Designing an antibody Fv against a sugar O-acetyltransferase

The target is a sugar O-acetyltransferase from the Terrabacteria group.

Target sequence: MGEGVEILGPLYVDYGYNVSIGAGSFINHGAYLMDGAPIRIGEHVFIGPNFGAYTAQHPLTVEERNAGLERALPITIEDDVWIGGDVTVLPGVTVGRGAVIGAGSVVTRDVPAGVVAAGNPCRVLREITECDRPACGRETE

Starting heavy (HC) and light (LC) chains, each numbered sequentially: VH: EVQLQQSGAELVRPGASVKLSCTASGFTFTDYWMHWVKQRPEQGLEWIGRIDPEDGDTRYAPKFQDKATITADTSSNTAYLQLSSLTSEDTAVYYCTRSHDGVKRVLGYWGQGTTLTVSS VL: DIQMTQTTSSLSASLGDRVTISCRASQDIEDALNWYQQKPDGTVKLLIYYVFLKNSGVPSRFSGSGSGTDYSLTISNLEQEDIATYFCQQSDDDVLTFGGGTKVEIK

A model of the two together, with the target as the first chain:
Amino acid sequence: MGEGVEILGPLYVDYGYNVSIGAGSFINHGAYLMDGAPIRIGEHVFIGPNFGAYTAQHPLTVEERNAGLERALPITIEDDVWIGGDVTVLPGVTVGRGAVIGAGSVVTRDVPAGVVAAGNPCRVLREITECDRPACGRETE
Amino acid sequence: EVQLQQSGAELVRPGASVKLSCTASGFTFTDYWMHWVKQRPEQGLEWIGRIDPEDGDTRYAPKFQDKATITADTSSNTAYLQLSSLTSEDTAVYYCTRSHDGVKRVLGYWGQGTTLTVSS
Amino acid sequence: DIQMTQTTSSLSASLGDRVTISCRASQDIEDALNWYQQKPDGTVKLLIYYVFLKNSGVPSRFSGSGSGTDYSLTISNLEQEDIATYFCQQSDDDVLTFGGGTKVEIK
């Protein structure tokens, strides 16, 4: 666990030892980190309330599921990501550096770096650009 | 600064095996998937498979399941493609690629390609 | 195993023309559609990923659009350096697949 990490409880984990959290990151109330496979959270990540990271996956077919087949796939939240409240991340997903995930999203696949994404299933809405800064477009007037 | 340097052209006989290499620099090798892509002129681009260098996990296109073996050596930052039981169908250019930032199934950086010729 | 189809295998256009290249997936790929440029010397580069996101250094004349099963790459003002073959590729499935390519030539 990196320096300056703040976690507001309750926090739920399966094992705990498969979770890593980088420096300066913040996790709000009620997170569940299902760390049957590694969950890596980078530096300066801001996570809203009720975050769910689910690494476990069952087969879609009834026969395979009743046979007890299961796999765990890692989840990675890269540096500088902002995750809104009530976001769920599914097995094997990487959320790219600096991405913003809208509240209530179900992240079913990788999210590119530097984008705003939202929805169920989560989709890329747009790139984050210099015009998202408060000072954009005012310097020359 | 991201560089993928592929090994030189190969001329091999049918029935042999060959091992192609791709040496990476300018990024943390274990943070990205490495992919291999085949190109014959009449067939365009074909994805062969990929490896996650962090844990050695691989996935192959069904067509290449019994033809190709992808490995990685994290001490030398090198990915390998081994092709077995070579035939004239294996004559092609082979590209190594690195996944794009934050998206593992997007081929963000490409090596220069290695030409393999299978000839008697 | 998602089939990607580029029905136009080659096209001829004049410098300055607007060129549109089409790509169709055999099923909804949920915007997981990428475009690559291969120059005549064999050099391959990522142009656009996730329908409309431009890779670093890609000129503003390149744009992507589409959704569901139907996607397009547009070159708004064709230049000599744009002579290349363009491939679409889907990222929705674990098994990656490419379209057959569309070769852009000068009339």
């Amino acid at each position: 666990m990196g320096e300056g990490v703040e976690i507001l409880g309750p926090l739920y984990v399966d094992y705990g030892y498969n979770v890593s959290i980088g420096a300066g990151s913040f996790i709000n109330h009620g997170a569940y980190l299902m760390d049957g496979a590694p969950i890596r959270i980078g530096e300066h990540v801001f996570i809203g309330p009720n975050f769910g990271a689910y690494t476990a996956q069952h087969p879609l077919t009834v026969e395979e599921r009743n046979a007890g087949l299961e796999r765990a796939l890692p989840i990675t939240i890269e540096d500088d990501v902002w995750i809104g409240g009530d976001v769920t991340v599914l097995p094997g997903v990487t959320v790219g550096r600096g991405a913003v995930i809208g509240a209530g999203s179900v992240v079913t696949r990788d999210v590119p770096a530097g984008v705003v994404a939202a929805g169920n299933p989560c989709r890329v809405l747009r790139e984050i650009t210099e015009c998202d800064r408060p000072a954009c477009g005012r310097e020359t007037e | 600064e991201v560089q993928l340097q592929q090994s030189g052209a190969e001329l091999v006989r049918p029935g042999a095996s060959v091992k192609l290499s791709c040496t990476a620099s300018g990024f943390t090798f274990t943070d990205y998937w490495m992919h291999w892509v085949k190109q014959r002129p009449e067939q365009g681009l074909e994805w062969i498979g990929r490896i996650d260098p962090e844990d050695g996990d691989t996935r192959y296109a069904p067509k290449f399941q019994d033809k190709a073996t992808i490995t990685a050596d994290t001490s030398s930052n090198t990915a390998y493609l081994q092709l077995s039981s070579l035939t004239s169908e294996d004559t092609a250019v082979y590209y190594c690629t690195r996944s794009h930032d934050g998206v593992k199934r997007v081929l963000g950086y490409w090596g220069q390609g290695t030409t393999l010729t299978v000839s008697s | 195993d998602i089939q990607m189809t580029q029905t136009t295998s080659s096209l001829s256009a004049s410098l300055g023309d607007r060129v549109t290249i089409s790509c169709r997936a055999s099923q909804d790929i949920e915007d997981a559609l990428n475009w690559y440029q291969q120059k005549p010397d064999g050099t391959v580069k990522l142009l656009i990923y996730y329908v409309f996101l431009k890779n670093s250094g890609v000129p503003s004349r390149f744009s992507g659009s589409g959704s569901g099963t139907d996607y397009s790459l547009t070159i708004s003002n064709l230049e000599q350096e744009d002579i290349a073959t363009y491939f679409c590729q889907q990222s929705d499935d674990d098994v990656l697949t490419f379209g057959g390519g569309t070769k852009v030539e000068i009339k």

All structures and binding outcomes here come from computation rather than measurement.

HC Gly102, in CDR-H3, lightly brushes target Glu78, Thr94, Gly96 and Asp110 to Pro112, while HC Lys104 hydrogen-bonds through its backbone to target Asp110. What does HC G102V/K104I do to the starting design, our first template?

Result: Computed binding goes down sharply, and the design has no reliable placement on the target. Valine may crowd the loop, and isoleucine removes a positive charge near an acidic residue, but their effects cannot be separated.

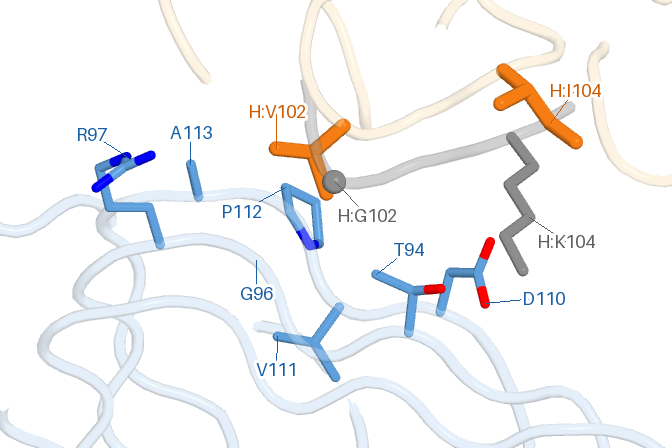
HC G102V/K104I near target Thr94, Asp110 and Pro112, with old side chains in gray, new ones in orange and target residues in blue. The close-ups each come from a single predicted structure, whose polar contacts are dashed; some don't hold up in repeat predictions, and the text doesn't count them.

LC Leu53, in CDR-L2, rests against target Pro112, Val115, Val124 and Glu127. How does HC K104R/LC L53N fare, changing both this leucine and the lysine bonded to target Asp110?

Result: The design is far inferior by the score, and its position is uncertain. Arginine keeps the charge but is bulkier, while asparagine puts a polar amide on a mostly hydrophobic patch. Either could be responsible.

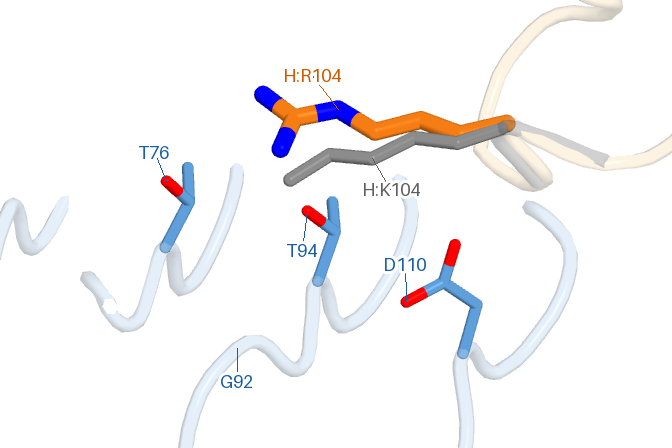
HC K104R, laid onto the earlier design's pose, with target Gly92, Thr94 and Asp110.

LC Tyr49, a framework residue, lies against target Pro112, and LC Asp92, in CDR-L3, forms a salt bridge with target Arg109. What follows from LC Y49T/D92S?

Result: The design is predicted to bind worse, with no dependable arrangement to inspect. Threonine offers the proline less surface and serine cannot form a salt bridge, so the loss may come from either site.

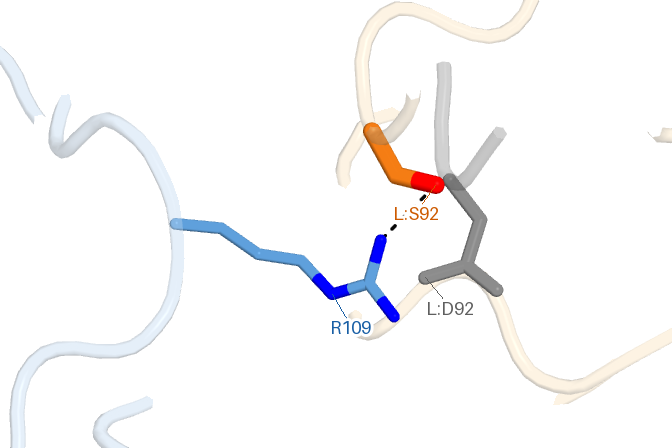
LC D92S beside target Arg109.

LC Tyr50, in CDR-L2, hydrogen-bonds to the backbone of target Asp110 and leans on target Pro112. What is the effect of LC Y50H?

Result: The modelled interaction gets weaker, and the binding position becomes unclear. Histidine is aromatic but shorter, and probably cannot reach the backbone while also covering the proline.

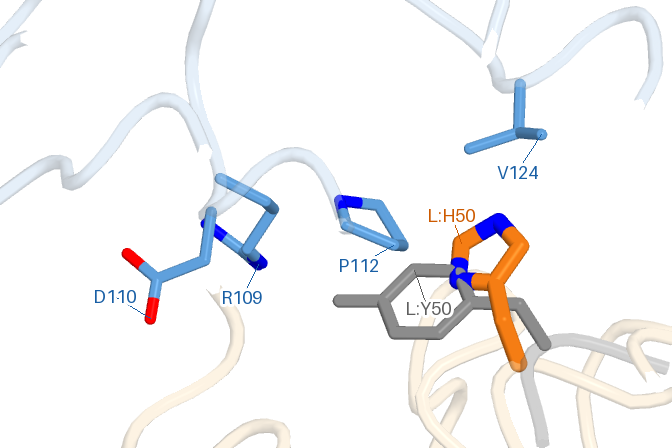
LC Y50H with target Arg109, Asp110, Pro112 and Val124.

LC Asp31, in CDR-L1, makes a salt bridge with target Arg123. What happens with LC D31S?

Result: Computed binding stays about the same, and the template is retained. The serine makes no lasting target contact, while LC Tyr50 gains one with target Val124. Perhaps the salt bridge is worth little, or the new packing offsets its loss.

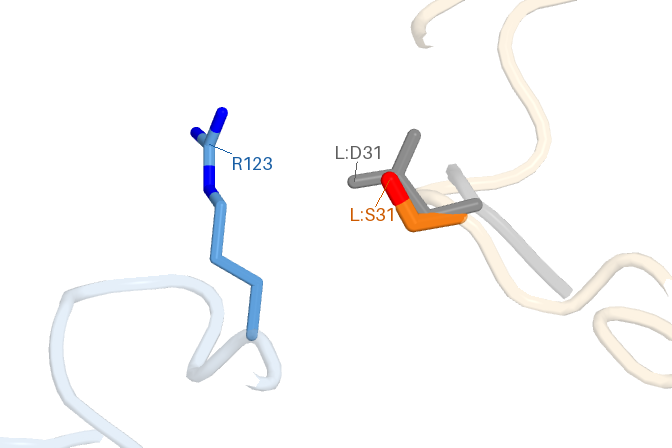
LC D31S beside target Arg123.

How does LC Y49R/D92E compare, replacing the tyrosine on target Pro112 and the aspartate paired with target Arg109?

Result: This design is inferior by the score and cannot be placed reliably. Glutamate preserves the negative charge, whereas arginine swaps a ring for a flexible, charged chain. That makes LC Y49R the likelier cause, though the pair does not prove it.

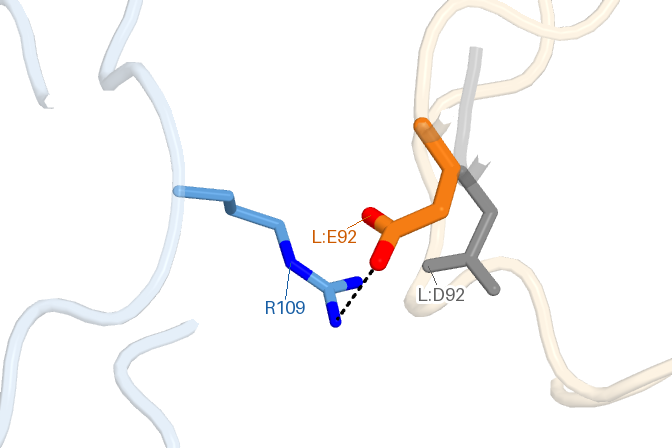
LC D92E beside target Arg109.

LC Glu30, in CDR-L1, lies against target Arg109 and Arg123 and forms a salt bridge with the former. What does LC E30G do?

Result: The design is predicted to bind better and becomes the template. Glycine only grazes the arginines, so the contacts do not explain the gain. Removing the side chain may relieve crowding or let the loop settle differently.

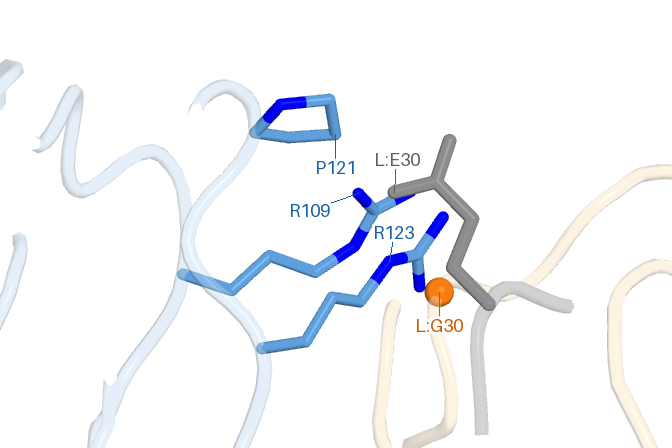
LC E30G with target Arg109, Pro121 and Arg123.

On this template, what comes of LC Y49V, which sets a small, branched hydrophobic residue where the tyrosine meets target Pro112?

Result: Computed binding drops steeply, and no trustworthy complex emerges. Valine may be too short to reach the proline.

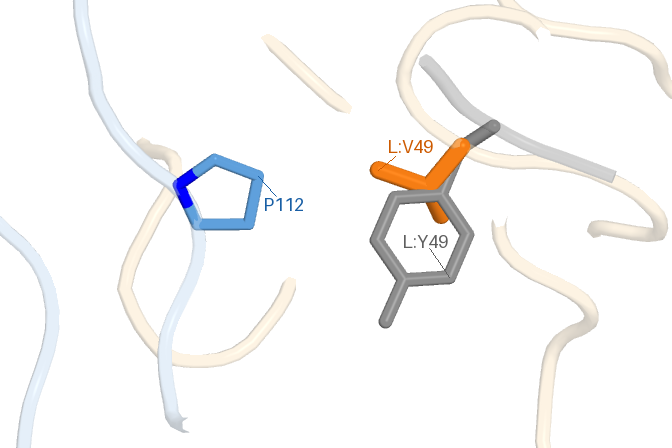
LC Y49V beside target Pro112.

And what of LC Y49L, which replaces the same tyrosine on target Pro112 with a longer aliphatic side chain?

Result: The modelled interaction is much weaker than the template's, again without a clear placement. Hydrophobicity alone seems insufficient. Aromatic rings stack well on proline, and the threonine, arginine, valine and leucine tried here all lack one.

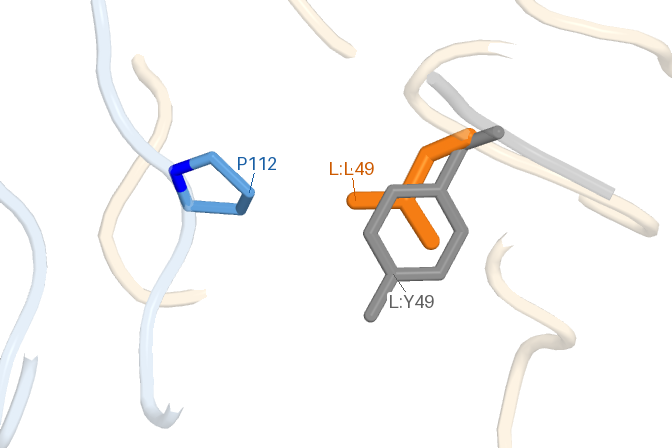
LC Y49L beside target Pro112.

HC Gly102 now just skims target Gly96 and Val111 to Ala113, and LC Asp92 lies against target Arg109 in a salt bridge. How does HC G102L/LC D92N fare?

Result: The design is predicted to bind far worse, and its orientation is unresolved. Leucine may not fit in the glycine's space, but the simultaneous change to a neutral amide prevents assigning blame.

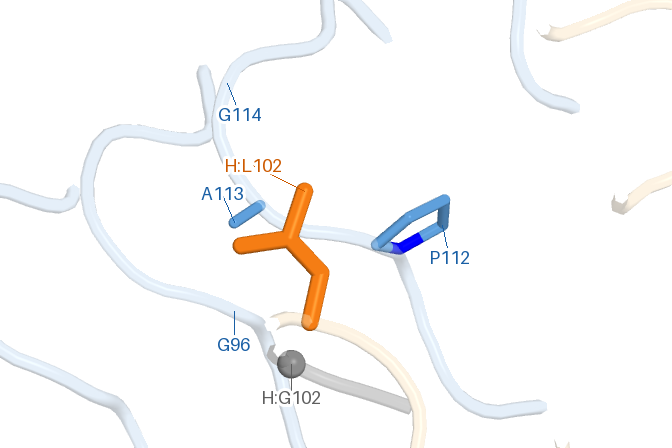
HC G102L, laid onto the earlier design's pose, with target Gly96, Pro112, Ala113 and Gly114.

What happens when LC D92Q alone replaces the aspartate paired with target Arg109 by a longer, neutral residue?

Result: The design is far superior by the score and becomes the template, with LC E30G retained. LC Gln92 hydrogen-bonds through its backbone to target Arg109 in place of the salt bridge. HC Val103 now touches target Asp110, and HC Lys104 gains a salt bridge to that aspartate and a hydrogen bond to the backbone of target Gly92. The benefit may therefore come from better seating of CDR-H3, away from the edit itself.

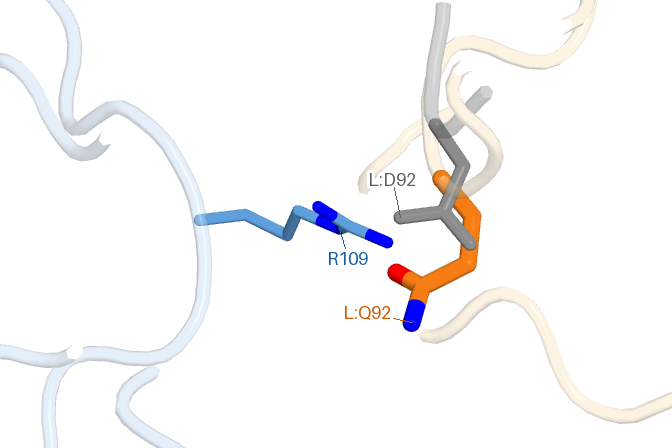
LC D92Q beside target Arg109.

With the backbone of LC Gln92 bonded to target Arg109, what does LC Q92R do?

Result: Computed binding goes down a long way, and the placement is no longer dependable. Repulsion between the new arginine and target Arg109 is a plausible reason, as is the added bulk.

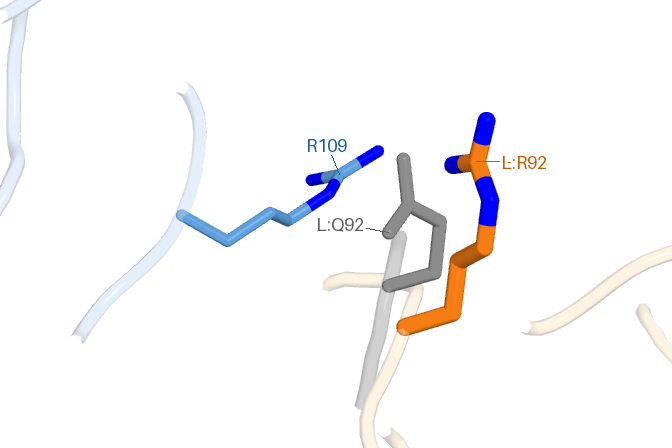
LC Q92R beside target Arg109.

In the current template, HC Gly102 is in faint contact with target Glu78, Thr94, Asp110 and Val111. What is the effect of HC G102N?

Result: The design is predicted to bind worse. The binder shifts, with HC Asn102 resting on target Ala113 and making a backbone-to-backbone hydrogen bond with it. LC Asp28 gains a salt bridge and a backbone hydrogen bond to target Arg109, and HC Arg59 leaves the like charge of target Arg71. However, HC Val103 loses target Asp110, and HC Lys104 loses its bond to target Gly92. A side chain here probably unseats CDR-H3, which would also fit the valine and leucine designs.

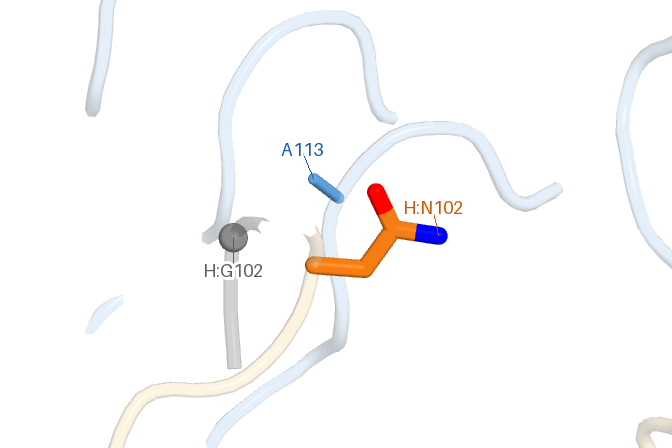
HC G102N beside target Ala113, with the old binder laid onto the new pose.

HC His100, in CDR-H3, has no persistent target contact, and LC Gln92 has its backbone bond to target Arg109. How does HC H100Y/LC Q92E compare?

Result: The modelled interaction gets stronger, and both edits enter the template. HC Tyr100 also makes no lasting target contact, and LC Glu92 keeps the backbone bond, so the contacts leave the gain unexplained. Glutamate may suit the positive surroundings, or tyrosine may steady the loop, but neither edit is tested alone.

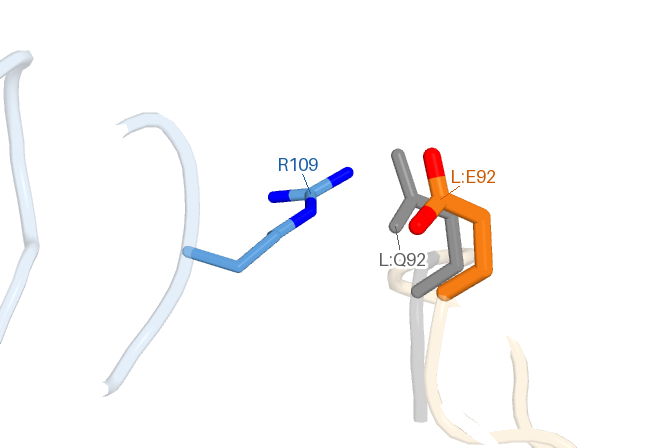
LC Q92E beside target Arg109.

HC Lys104 now hydrogen-bonds to target Thr94 and the backbone of target Gly92, and holds target Asp110 by a salt bridge and a backbone bond. LC Phe52, in CDR-L2, covers target Val124 and Arg126. What follows from HC K104S/LC F52V?

Result: The design is far inferior by the score and lacks a reliable placement. Serine has neither lysine's reach nor its charge, and valine covers less surface than phenylalanine. Either loss could account for the drop.

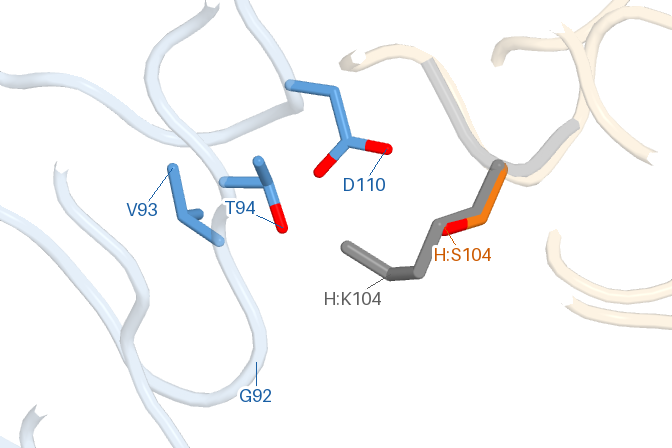
HC K104S, laid onto the earlier design's pose, with target Gly92, Val93, Thr94 and Asp110.

The best design overall carries HC H100Y/LC E30G/LC D92E. It is predicted to bind far better than the starting design, and its interface is modelled with confidence.

Final sequences: VH: EVQLQQSGAELVRPGASVKLSCTASGFTFTDYWMHWVKQRPEQGLEWIGRIDPEDGDTRYAPKFQDKATITADTSSNTAYLQLSSLTSEDTAVYYCTRSYDGVKRVLGYWGQGTTLTVSS VL: DIQMTQTTSSLSASLGDRVTISCRASQDIGDALNWYQQKPDGTVKLLIYYVFLKNSGVPSRFSGSGSGTDYSLTISNLEQEDIATYFCQQSEDDVLTFGGGTKVEIK

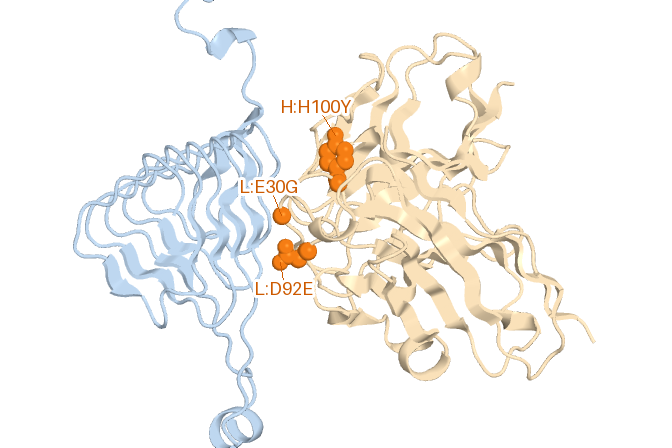
The whole final complex, with the target in pale blue, the binder in pale orange and side chains that differ from the start as orange spheres.

The predictions favor a binder built around the target loop from Arg109 to Pro112 and the nearby strand from Arg123 to Glu127. Target Pro112 is best served by tyrosines at LC 49 and LC 50, the latter also bonding to the backbone of target Asp110. HC Val103, LC Phe52 and LC Leu53 extend this hydrophobic cover, and HC Lys104 supplies a long, positive side chain for target Gly92, Thr94 and Asp110. Keeping these four is the cautious choice, although none is edited in isolation.

Near target Arg109, the predictions favor glycine at LC 30 and glutamine or glutamate at LC 92. Salt bridges are not automatically valuable: computed binding rises when those from LC Glu30 and LC Asp92 are removed, and LC 31 tolerates serine. HC Glu54 pairs with target Arg40 and HC Arg105 sits near the like charge of target Arg109, but both are untested. The models argue against a side chain at HC 102, a non-aromatic residue at LC 49, histidine at LC 50 and arginine at LC 92.